# Swapping side chains in an antibody Fv against an MPN domain protein

The target is an MPN domain-containing protein from Gammaproteobacteria, possibly just one domain of it.

Target sequence: MNLLRPRIALLEYEVFMVVFLDSQHKVIAIEEMFRGSISSASVYPREVAKAVLMHNAVAVIFAHNHPSGQTDPSLADKDITHALMNALSLFDVRVLDHFIFGAGPTVSMAERGML

Starting Fv, numbered sequentially along each chain: VH: QVQLTESGPGLVAPSQSLSITCTVSGFSLTKKEIHWVRQPPGKGLEWLVVIWAWGKKEYNSALKSRLSISKDNSKSQVFLKMNSLQTDDTAMYYCARMNYDDYWGQGTTLTVSS VL: DIELTQSPATLSVTPGDSVSLSCRASQSIGMSLHWYQQKSHESPRLLIKYIWGRASGIPSRFSGSGSGTDFTLSINSVETEDFGMYFCQQSKQYPLTFGGGTKLEIK

Backbone model:
């Protein structure tokens, strides 16, 4: 989790990151999938699914930042997370968590009961 | 065994205030958000408000001036208050967990009548 | 507010028939469309989440499809326990909104 903080926590724009995991939950890859437009909740499940299949991932972790510094999850954050969970379930790919980065401590959506 | 149970006054006069309680069991209010939804007799469903697990609130803007929501995590209770009741506020009132979950109370009827 | 328009208002069918219920959104809601069933004197029950995902315990005769603004709930071979009200619901933005409902009734 903290290995993403230097990359995205202080950005002035939103980025959406995916951590791809193998069957032993080892990291296969970390990709920035979307940027600049995430405030519209326009994370595209088709593009995430394509990347999951290209990496042969069996699980993923999502992460994004809030440039405002606020780390509270929004309706949009919960909605896109669940839409992606629904889509990835067709391939038996688990979403393990979604982390939100900002000025304060990183927020885990799983720890907040939002998954 | 998740359960939600609404309790309220049943009958209230116009212009008065409503207070309805949702009592939950089988989970902690620090872990899950609670929604309120109402349904007038023979009509569809209207979403009213949500209180998130950490306390953030979002209201239906059409009703925001008349609604308030609060909770007591230690008592496992969520409270809905609505002011300035009118006859068209007559409805079944539900509390629910809706987001990827599907847990609803059985509802409590409010009748607003002179 | 996002308005959801359901059609038809009523479907009268015989058990064994297959039916489709329509939900149209006043603006694009992406994948954020869900379906609920409500039987008389009962609370709503989630059937389908995010267009096509069946909720836990929902029979495979229920399926969902659509995108953007046009969504369909399909029931293949209606059973007697399926009669009741069906509502679509969107979670794209606040306020969360429901369609006006479609009543599925025995012919």
């Amino acid at each position: 989790m903290n290995l993403l903080r230097p990359r995205i926590a202080l950005l002035e724009y939103e980025v959406f990151m995916v951590v791809f995991l193998d069957s032993q939950h080892k990291v296969i890859a970390i990709e920035e999938m979307f940027r600049g437009s995430i405030s519209s909740a326009s994370v595209y499940p088709r593009e995430v699914a394509k990347a999951v299949l290209m990496h042969n991932a069996v699980a993923v972790i999502f992460a994004h930042n809030h440039p405002s510094g606020q780390t509270d999850p929004s309706l949009a954050d919960k909605d896109i997370t669940h839409a992606l969970m629904n889509a990835l379930s067709l391939f038996d790919v688990r979403v393990l968590d979604h982390f939100i980065f900002g000025a304060g401590p990183t927020v885990s959506m799983a720890e907040r009961g939002m998954l | 065994q998740v359960q939600l149970t609404e309790s309220g006054p049943g009958l209230v006069a116009p212009s008065q205030s409503l207070s309805i309680t949702c009592t939950v069991s089988g989970f902690s209010l620090t872990k899950k958000e609670i929604h309120w939804v109402r349904q007038p007799p023979g009509k569809g469903l209207e979403w009213l408000v949500v209180i998130w697990a950490w306390g953030k609130k979002e209201y239906n803007s059409a009703l925001k001036s008349r609604l308030s929501i609060s909770k007591d995590n230690s008592k496992s209770q969520v409270f809905l208050k609505m002011n300035s009741l009118q006859t068209d506020d007559t409805a079944m009132y539900y509390c629910a967990r809706m987001n990827y979950d599907d847990y609803w109370g059985q509802g409590t009827t409010l009748t607003v009548s002179s | 507010d996002i308005e959801l328009t359901q059609s038809p208002a009523t479907l009268s069918v015989t058990p064994g028939d297959s039916v489709s219920l329509s939900c149209r959104a006043s603006q694009s809601i992406g994948m954020s469309l869900h379906w609920y069933q409500q039987k008389s004197h009962e609370s709503p029950r989630l059937l389908i989440k995010y267009i096509w995902g069946r909720a836990s315990g929902i029979p495979s005769r229920f399926s969902g499809s659509g995108s953007g603004t046009d969504f369909t709930l399909s029931i293949n071979s209606v059973e007697t326990e399926d009669f009741g009200m069906y509502f679509c619901q969107q979670s794209k933005q606040y306020p969360l909104t429901f369609g006006g409902g479609t009543k599925l009734e025995i012919k």

All structures and binding effects here come from computation rather than measurement.

## VH p.Tyr100Phe

What happens when this CDR-H3 ring loses its hydroxyl?

Result: The swap is predicted to strengthen binding and becomes the running best. Tyr100 packs against target His82, while Phe100 also reaches target Met85. The less polar ring probably suits this patch of helix, and the gain comes even though VH Glu33 loses its salt bridge to target Lys78.

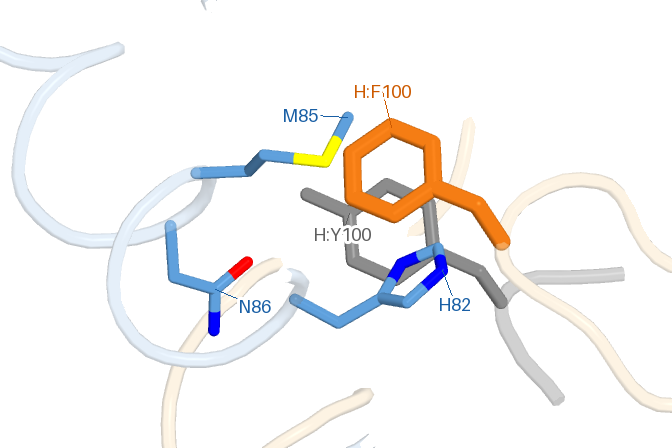
VH p.Tyr100Phe by target His82, Met85 and Asn86, with the old side chain gray, the new one orange and target residues blue. Only one of the repeated predictions is pictured each time, with dashes for its possible hydrogen bonds; the discussion ignores those that don't recur across predictions.

## VH p.Trp52Glu

How does an acid fare in place of a bulky CDR-H2 ring?

Result: Computed binding goes up, and the swap is carried forward. Trp52 lies against target Lys78 and Met114, whereas Glu52 forms a salt bridge with Lys78, and the bridge from VH Glu33 returns. Pairing the lysine's charge seems to outweigh the lost packing, including that of VH Trp54 on target Pro73 and Met114.

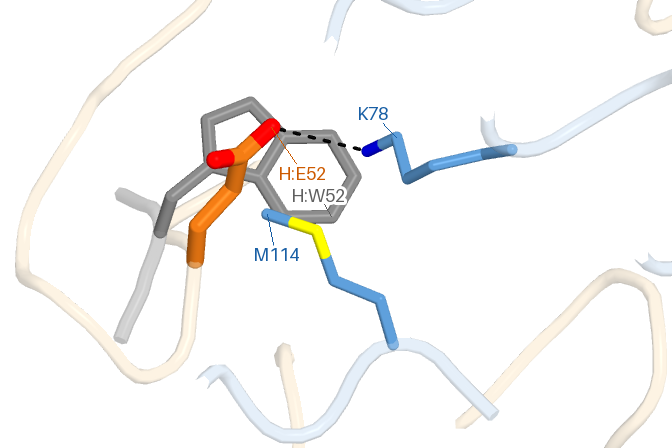
VH p.Trp52Glu with target Lys78 and Met114.

## VL p.Tyr50Thr

Can a smaller hydroxyl-bearing residue replace this CDR-L2 tyrosine?

Result: The candidate is predicted to bind worse than the running best. Tyr50 hydrogen-bonds to target Asp79 and lies across Asp79, His82, Ala83 and Asn86. Threonine packs only on Ala83 and hydrogen-bonds to Asn86, apparently too short to cover the same stretch of helix.

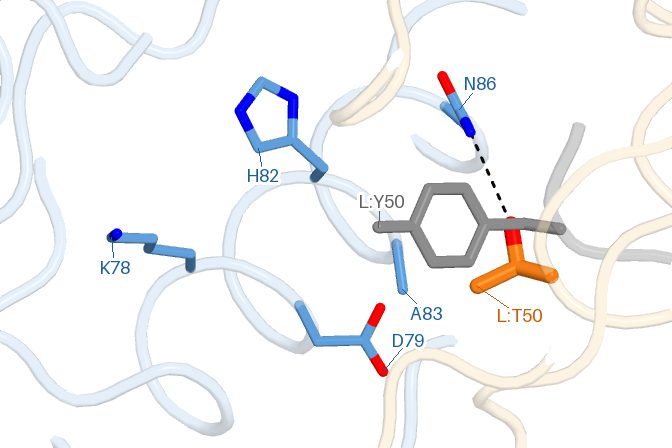
VL p.Tyr50Thr with target Lys78, Asp79, His82, Ala83 and Asn86.

## VL p.Gly30Ala and VL p.Tyr50Val

What about an added methyl in CDR-L1, together with valine at position 50?

Result: This is expected to be a weaker binder. Val50 packs on target His82 and Ala83 and makes a backbone hydrogen bond with Asn86, but loses Asp79. Ala30 only grazes target Ser40, where glycine had no stable contact, and VL Met31 leaves target Pro45. Losing the tyrosine is a plausible cause, though the swaps are not separated.

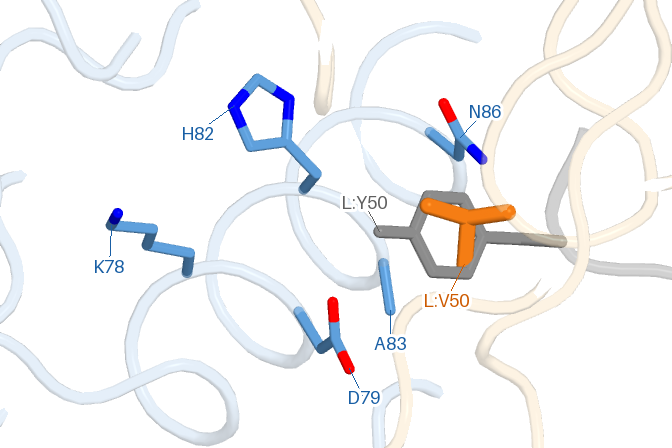
VL p.Tyr50Val with target Lys78, Asp79, His82, Ala83 and Asn86.

## VH p.Glu52Gly and VL p.Ser32Val

What follows when polar side chains in CDR-H2 and CDR-L1 become glycine and valine?

Result: Computed binding drops sharply, and the complex cannot be modelled with confidence. In the running best, Glu52 pairs with target Lys78 and Ser32 hydrogen-bonds to target Asp79. Neither new side chain can do that job, so either swap, or both, could be responsible.

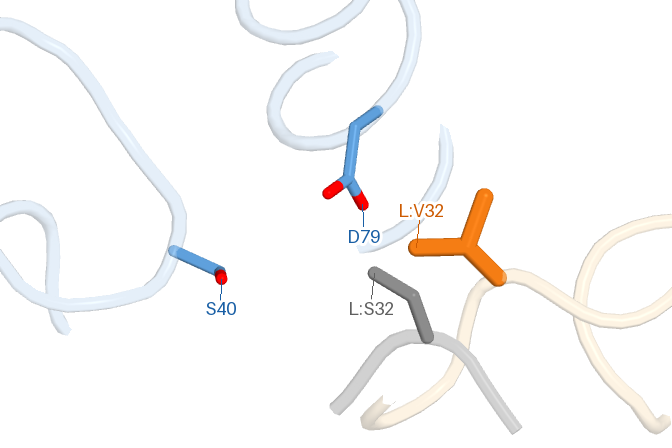
VL p.Ser32Val with target Ser40 and Asp79.

## VL p.Trp52Ile

Will a branched hydrophobe serve in place of the CDR-L2 tryptophan?

Result: The swap is predicted to weaken binding. Trp52 rests on target Asn86, Ala87 and Leu90, farther along the helix, while isoleucine makes no lasting contact. Hydrophobicity alone appears insufficient here.

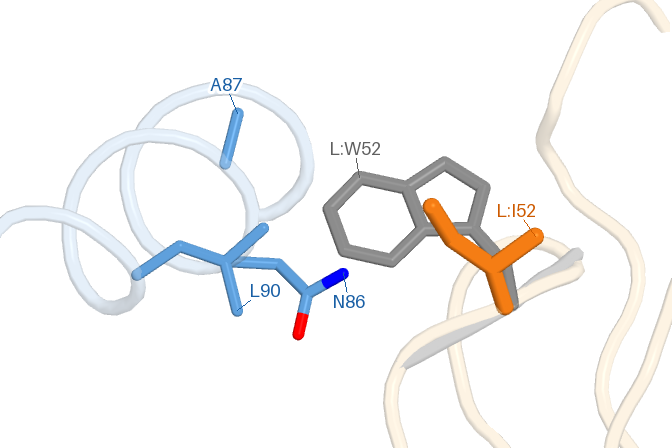
VL p.Trp52Ile with target Asn86, Ala87 and Leu90.

## VL p.Tyr50Leu and VL p.Tyr94Phe

How do nonpolar replacements for tyrosines in CDR-L2 and CDR-L3 perform?

Result: The candidate is predicted to bind far worse. Leu50 still packs on target His82 and Ala83 but gives up Asp79 and Asn86. Phe94 stays against target Leu75, without the tyrosine's hydrogen bond to target Lys78. Both charged target residues lose a polar partner, which may explain the size of the drop.

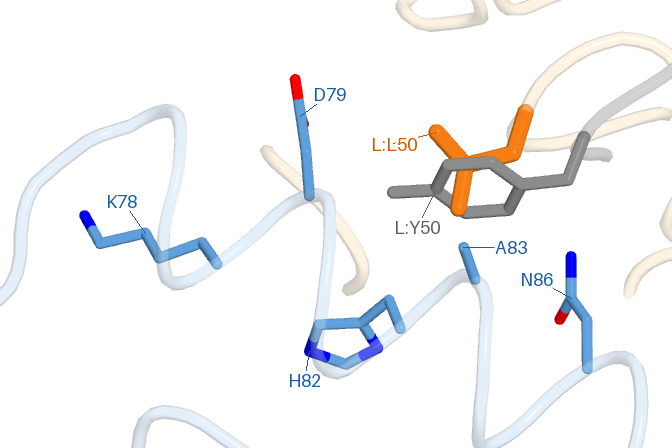
VL p.Tyr50Leu with target Lys78, Asp79, His82, Ala83 and Asn86.

## VH p.Glu33Met

Does it matter whether this CDR-H1 side chain is charged?

Result: Computed binding goes down steeply. Methionine packs against target Lys78 but cannot form the glutamate's salt bridge. As this is the only swap, it is good evidence that the charge matters, even with VH Glu52 still present.

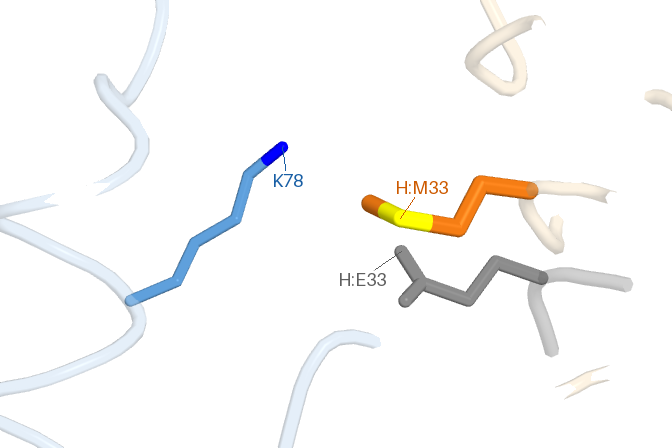
VH p.Glu33Met with target Lys78.

## VH p.Glu33Leu and VL p.Ser91Gly

What if leucine takes that position while CDR-L3 gains a glycine?

Result: This is expected to be a much weaker binder, with no reliable bound arrangement. The swaps remove the acid that pairs with target Lys78 and a hydroxyl that bonds to target Asp79. Given the methionine result, losing Glu33 might suffice, so the cost of losing Ser91 is unknown.

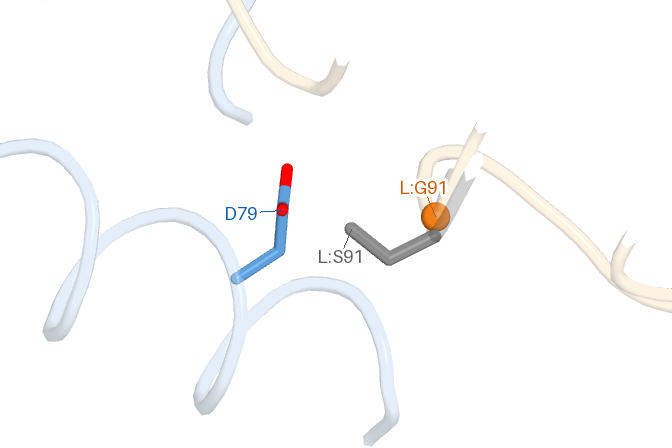
VL p.Ser91Gly with target Asp79.

## VL p.Tyr50Gly and VL p.Ser91Asn

How does glycine in CDR-L2 combine with an amide in CDR-L3?

Result: The pair is predicted to weaken binding greatly, and the Fv cannot be placed with confidence. Tyr50 and Ser91 both hydrogen-bond to target Asp79 in the running best. Glycine also removes the ring's broad packing, and the larger asparagine may not fit where serine does, but their shares cannot be told apart.

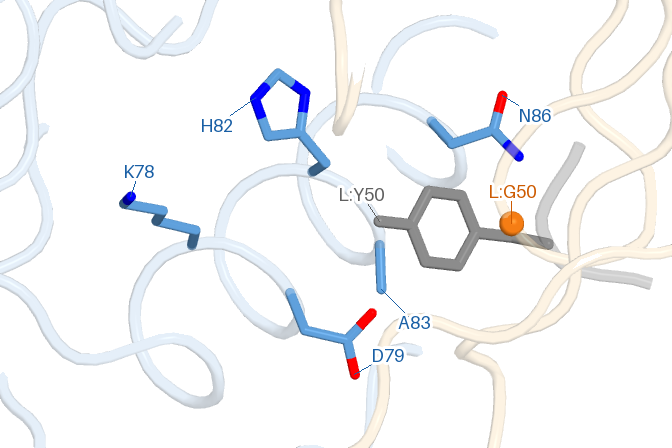
VL p.Tyr50Gly with target Lys78, Asp79, His82, Ala83 and Asn86.

## VL p.Tyr50Trp and VL p.Gly53Ser

What do a larger ring and a new serine do in CDR-L2?

Result: Computed binding is about level, and the running best stays. Trp50 covers target Asp79, His82, Ala83 and Asn86 as tyrosine does, without the hydrogen bond to Asp79. Ser53 hydrogen-bonds to Asn86, which glycine only brushes, while VL Trp52 slips off target Ala87 and Leu90. Aromatic coverage may be what position 50 chiefly needs, though the serine could be offsetting a loss.

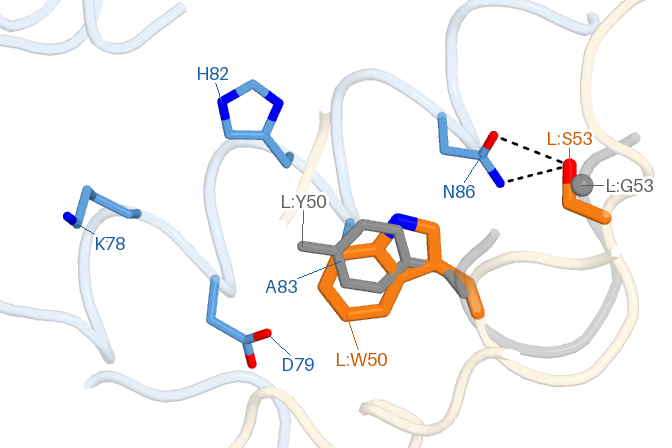
VL p.Tyr50Trp and VL p.Gly53Ser with target Lys78, Asp79, His82, Ala83 and Asn86.

## VL p.Tyr94Val

How does valine compare with the CDR-L3 tyrosine?

Result: The candidate is predicted to bind worse. Tyr94 packs on target Leu75 and hydrogen-bonds to target Lys78, whereas valine hardly reaches Leu75 and has no hydroxyl. New contacts from VH Lys32 to target Gly113 and from VH Phe100 to target Asp79 apparently do not compensate.

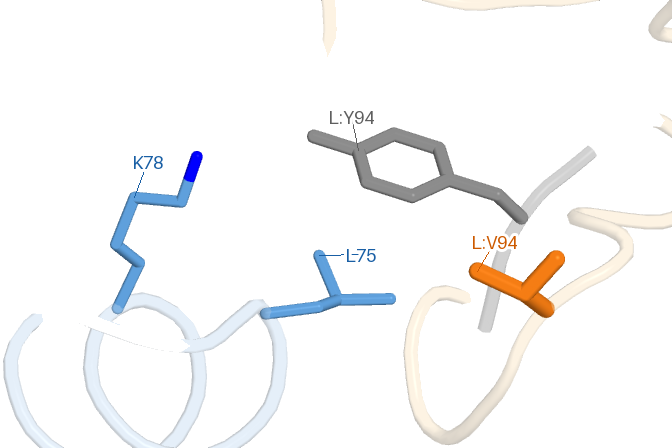
VL p.Tyr94Val with target Leu75 and Lys78.

## VL p.Trp52Tyr

Can another aromatic stand in for the CDR-L2 tryptophan?

Result: Predicted binding is essentially unchanged, and tryptophan is kept. Tyr52 does not hold the packing on target Asn86, Ala87 and Leu90, and VL Met31 loses target Pro45. Isoleucine also lacks steady contact yet fares worse, so the contacts do not explain the difference.

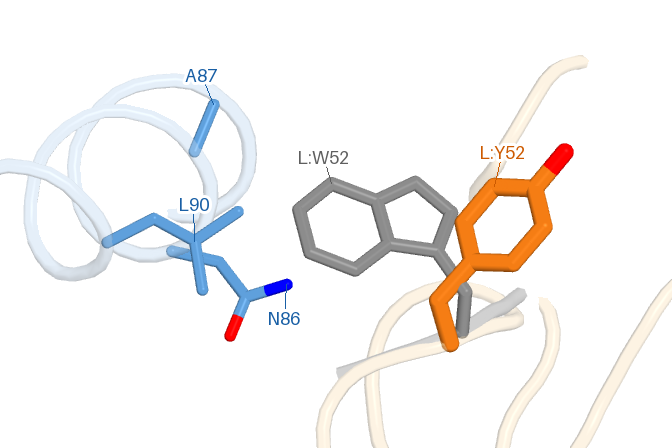
VL p.Trp52Tyr with target Asn86, Ala87 and Leu90.

## VH p.Lys31Arg

What does exchanging one basic residue for another do in CDR-H1?

Result: Computed binding stays about the same, so lysine remains. Lys31 skims target Gly113, and arginine skims both Gly113 and Ala110. With the charge preserved and contact so light, there is probably little to gain or lose.

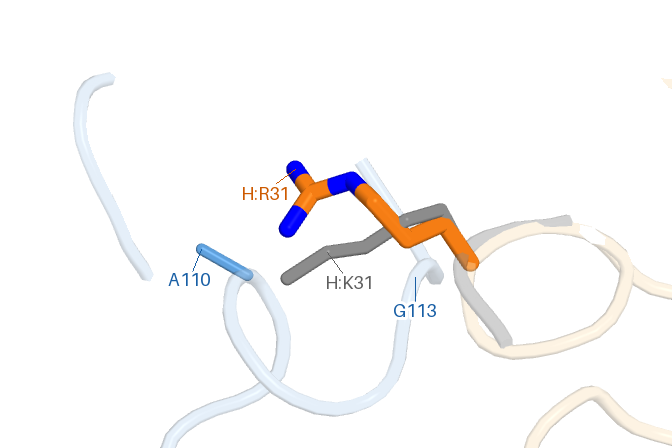
VH p.Lys31Arg with target Ala110 and Gly113.

## VH p.Trp54Leu and VL p.Gln93Glu

What comes of a smaller hydrophobe in CDR-H2 and an acid in CDR-L3?

Result: This is expected to be a stronger binder and becomes the running best. Leu54 packs on target Arg112 as tryptophan did, and Glu93, like glutamine, only brushes target Leu75. The gains lie elsewhere: VH Lys31 and Lys32 hydrogen-bond to the backbone of target Glu111 and Gly113, respectively, and VH Phe100 packs on target Asp79. Less bulk may let CDR-H1 settle closer, but neither swap can be credited alone.

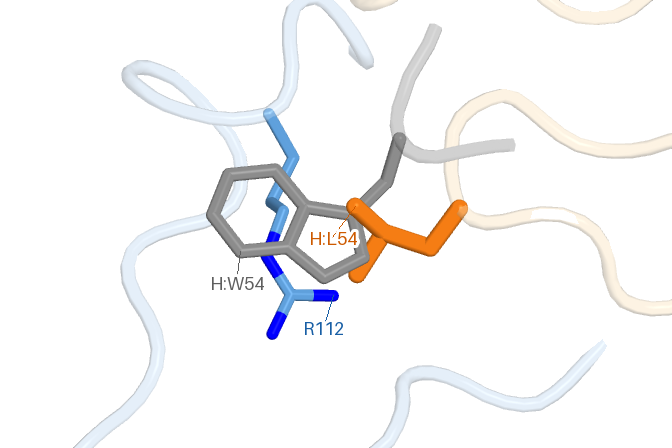
VH p.Trp54Leu with target Arg112.

## VH p.Thr30Ser and VH p.Asn99Ser

How do serines at the margins of CDR-H1 and CDR-H3 affect the fit?

Result: Computed binding goes down. Position 30 has no stable target contact either way, and position 99 trades a glancing touch on target Leu75 for one on His82. Neighbouring VH Phe100 shifts from target Lys78 and Asp79 toward Met85 and Asn86, and VH Lys31 loses its bond to target Glu111. The effect is probably indirect, through loop positioning.

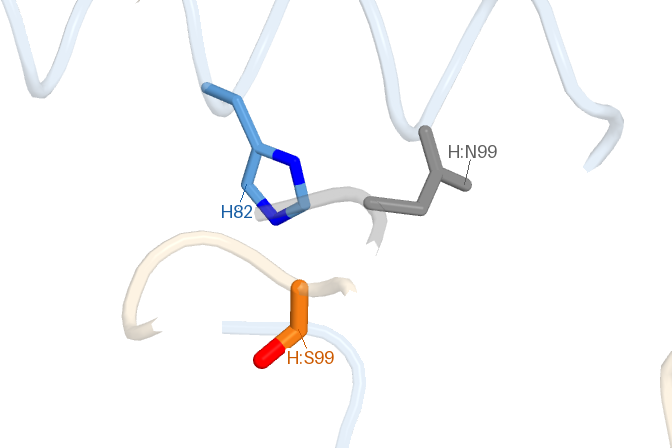
VH p.Asn99Ser with target His82, the old binder laid onto the new pose.

## VH p.Met98Asn and VL p.Met31Gln

What happens when methionines in CDR-H3 and CDR-L1 become amides?

Result: The candidate is predicted to bind much worse. VL Met31 packs on target Pro45, while glutamine only grazes Pro45 and Ala83. VH position 98 makes no steady target contact before or after, though methionine may support the loop. VH Lys31 also loses its bond to target Glu111, and VH Phe100 and VL Tyr50 lose contacts with target Asp79, suggesting a wider disturbance from either swap or both.

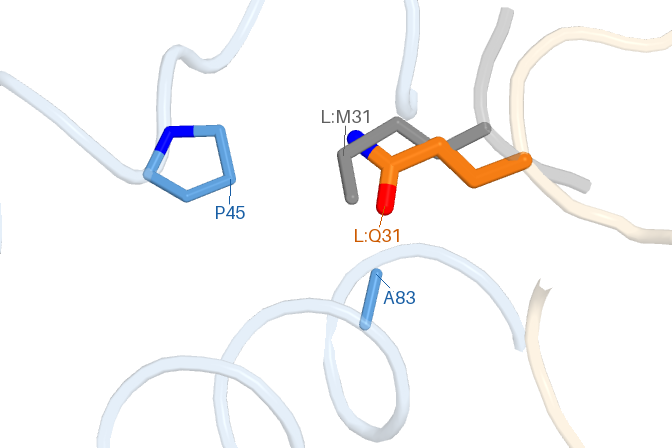
VL p.Met31Gln with target Pro45 and Ala83.

## VH p.Lys32Gln

Can a neutral amide do the work of this CDR-H1 lysine?

Result: The swap is predicted to weaken binding. Lys32 hydrogen-bonds to the backbone of target Gly113, which glutamine scarcely reaches. VH Asn99 picks up bonds to that backbone and to target His82, but VH Phe100 leaves target Lys78 and Asp79, and VL Tyr50 loses its bond to the Asp79 backbone. Lysine's length and charge may help hold the Fv in position.

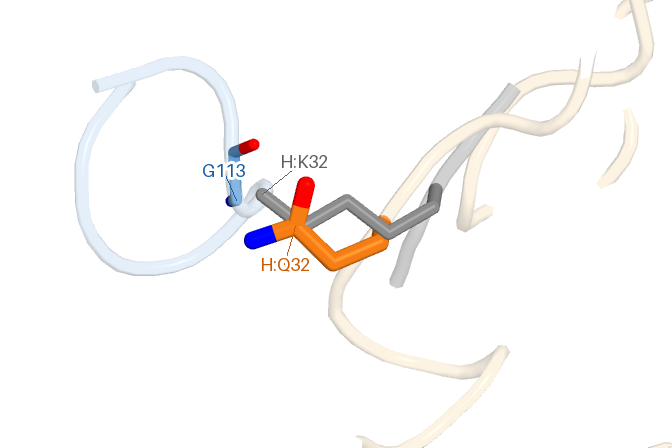
VH p.Lys32Gln with target Gly113.

## The best design overall

The best design carries VH p.Trp52Glu, VH p.Trp54Leu, VH p.Tyr100Phe and VL p.Gln93Glu. It is predicted to bind far better than the starting Fv, with moderate confidence in the modelled interface.

Final sequence: VH: QVQLTESGPGLVAPSQSLSITCTVSGFSLTKKEIHWVRQPPGKGLEWLVVIEALGKKEYNSALKSRLSISKDNSKSQVFLKMNSLQTDDTAMYYCARMNFDDYWGQGTTLTVSS VL: DIELTQSPATLSVTPGDSVSLSCRASQSIGMSLHWYQQKSHESPRLLIKYIWGRASGIPSRFSGSGSGTDFTLSINSVETEDFGMYFCQQSKEYPLTFGGGTKLEIK

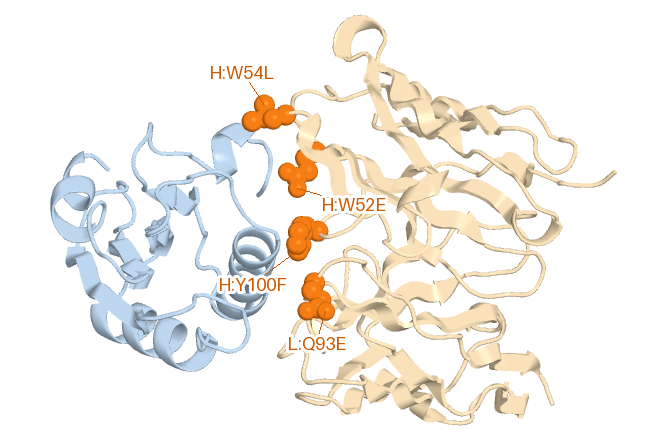
The whole final complex, with the target pale blue, the binder pale orange and side chains that differ from the start as orange spheres.

## What this target wants from a binder

The predictions favor polar partners for the helical target residues Lys78 and Asp79. Lys78 takes acids at VH 33 and 52, although VH Glu52 also sits near the like charge of target Asp72, which pairs with VH Lys56. Asp79 takes hydroxyls from VL Ser32, Tyr50 and Ser91, with the serines tested only alongside other swaps.

Along the same helix, the predictions favor aromatic rings: phenylalanine at VH 100 against target His82, tyrosine at VL 94 against target Leu75, and tyrosine or possibly tryptophan at VL 50. Tryptophan at VL 52 covers target Ala87 and Leu90, though tyrosine fares about as well.

At the edges, the favored design has VH Lys31 and Lys32 bonding to the target backbone at Glu111 and Gly113, VH Leu54 against target Arg112, and VL Met31 against target Pro45. The predictions argue against removing the charge at VH 32 or 33, putting nonaromatic residues at VL 50, 52 or 94, and assuming that a loop residue with little target contact is free to change.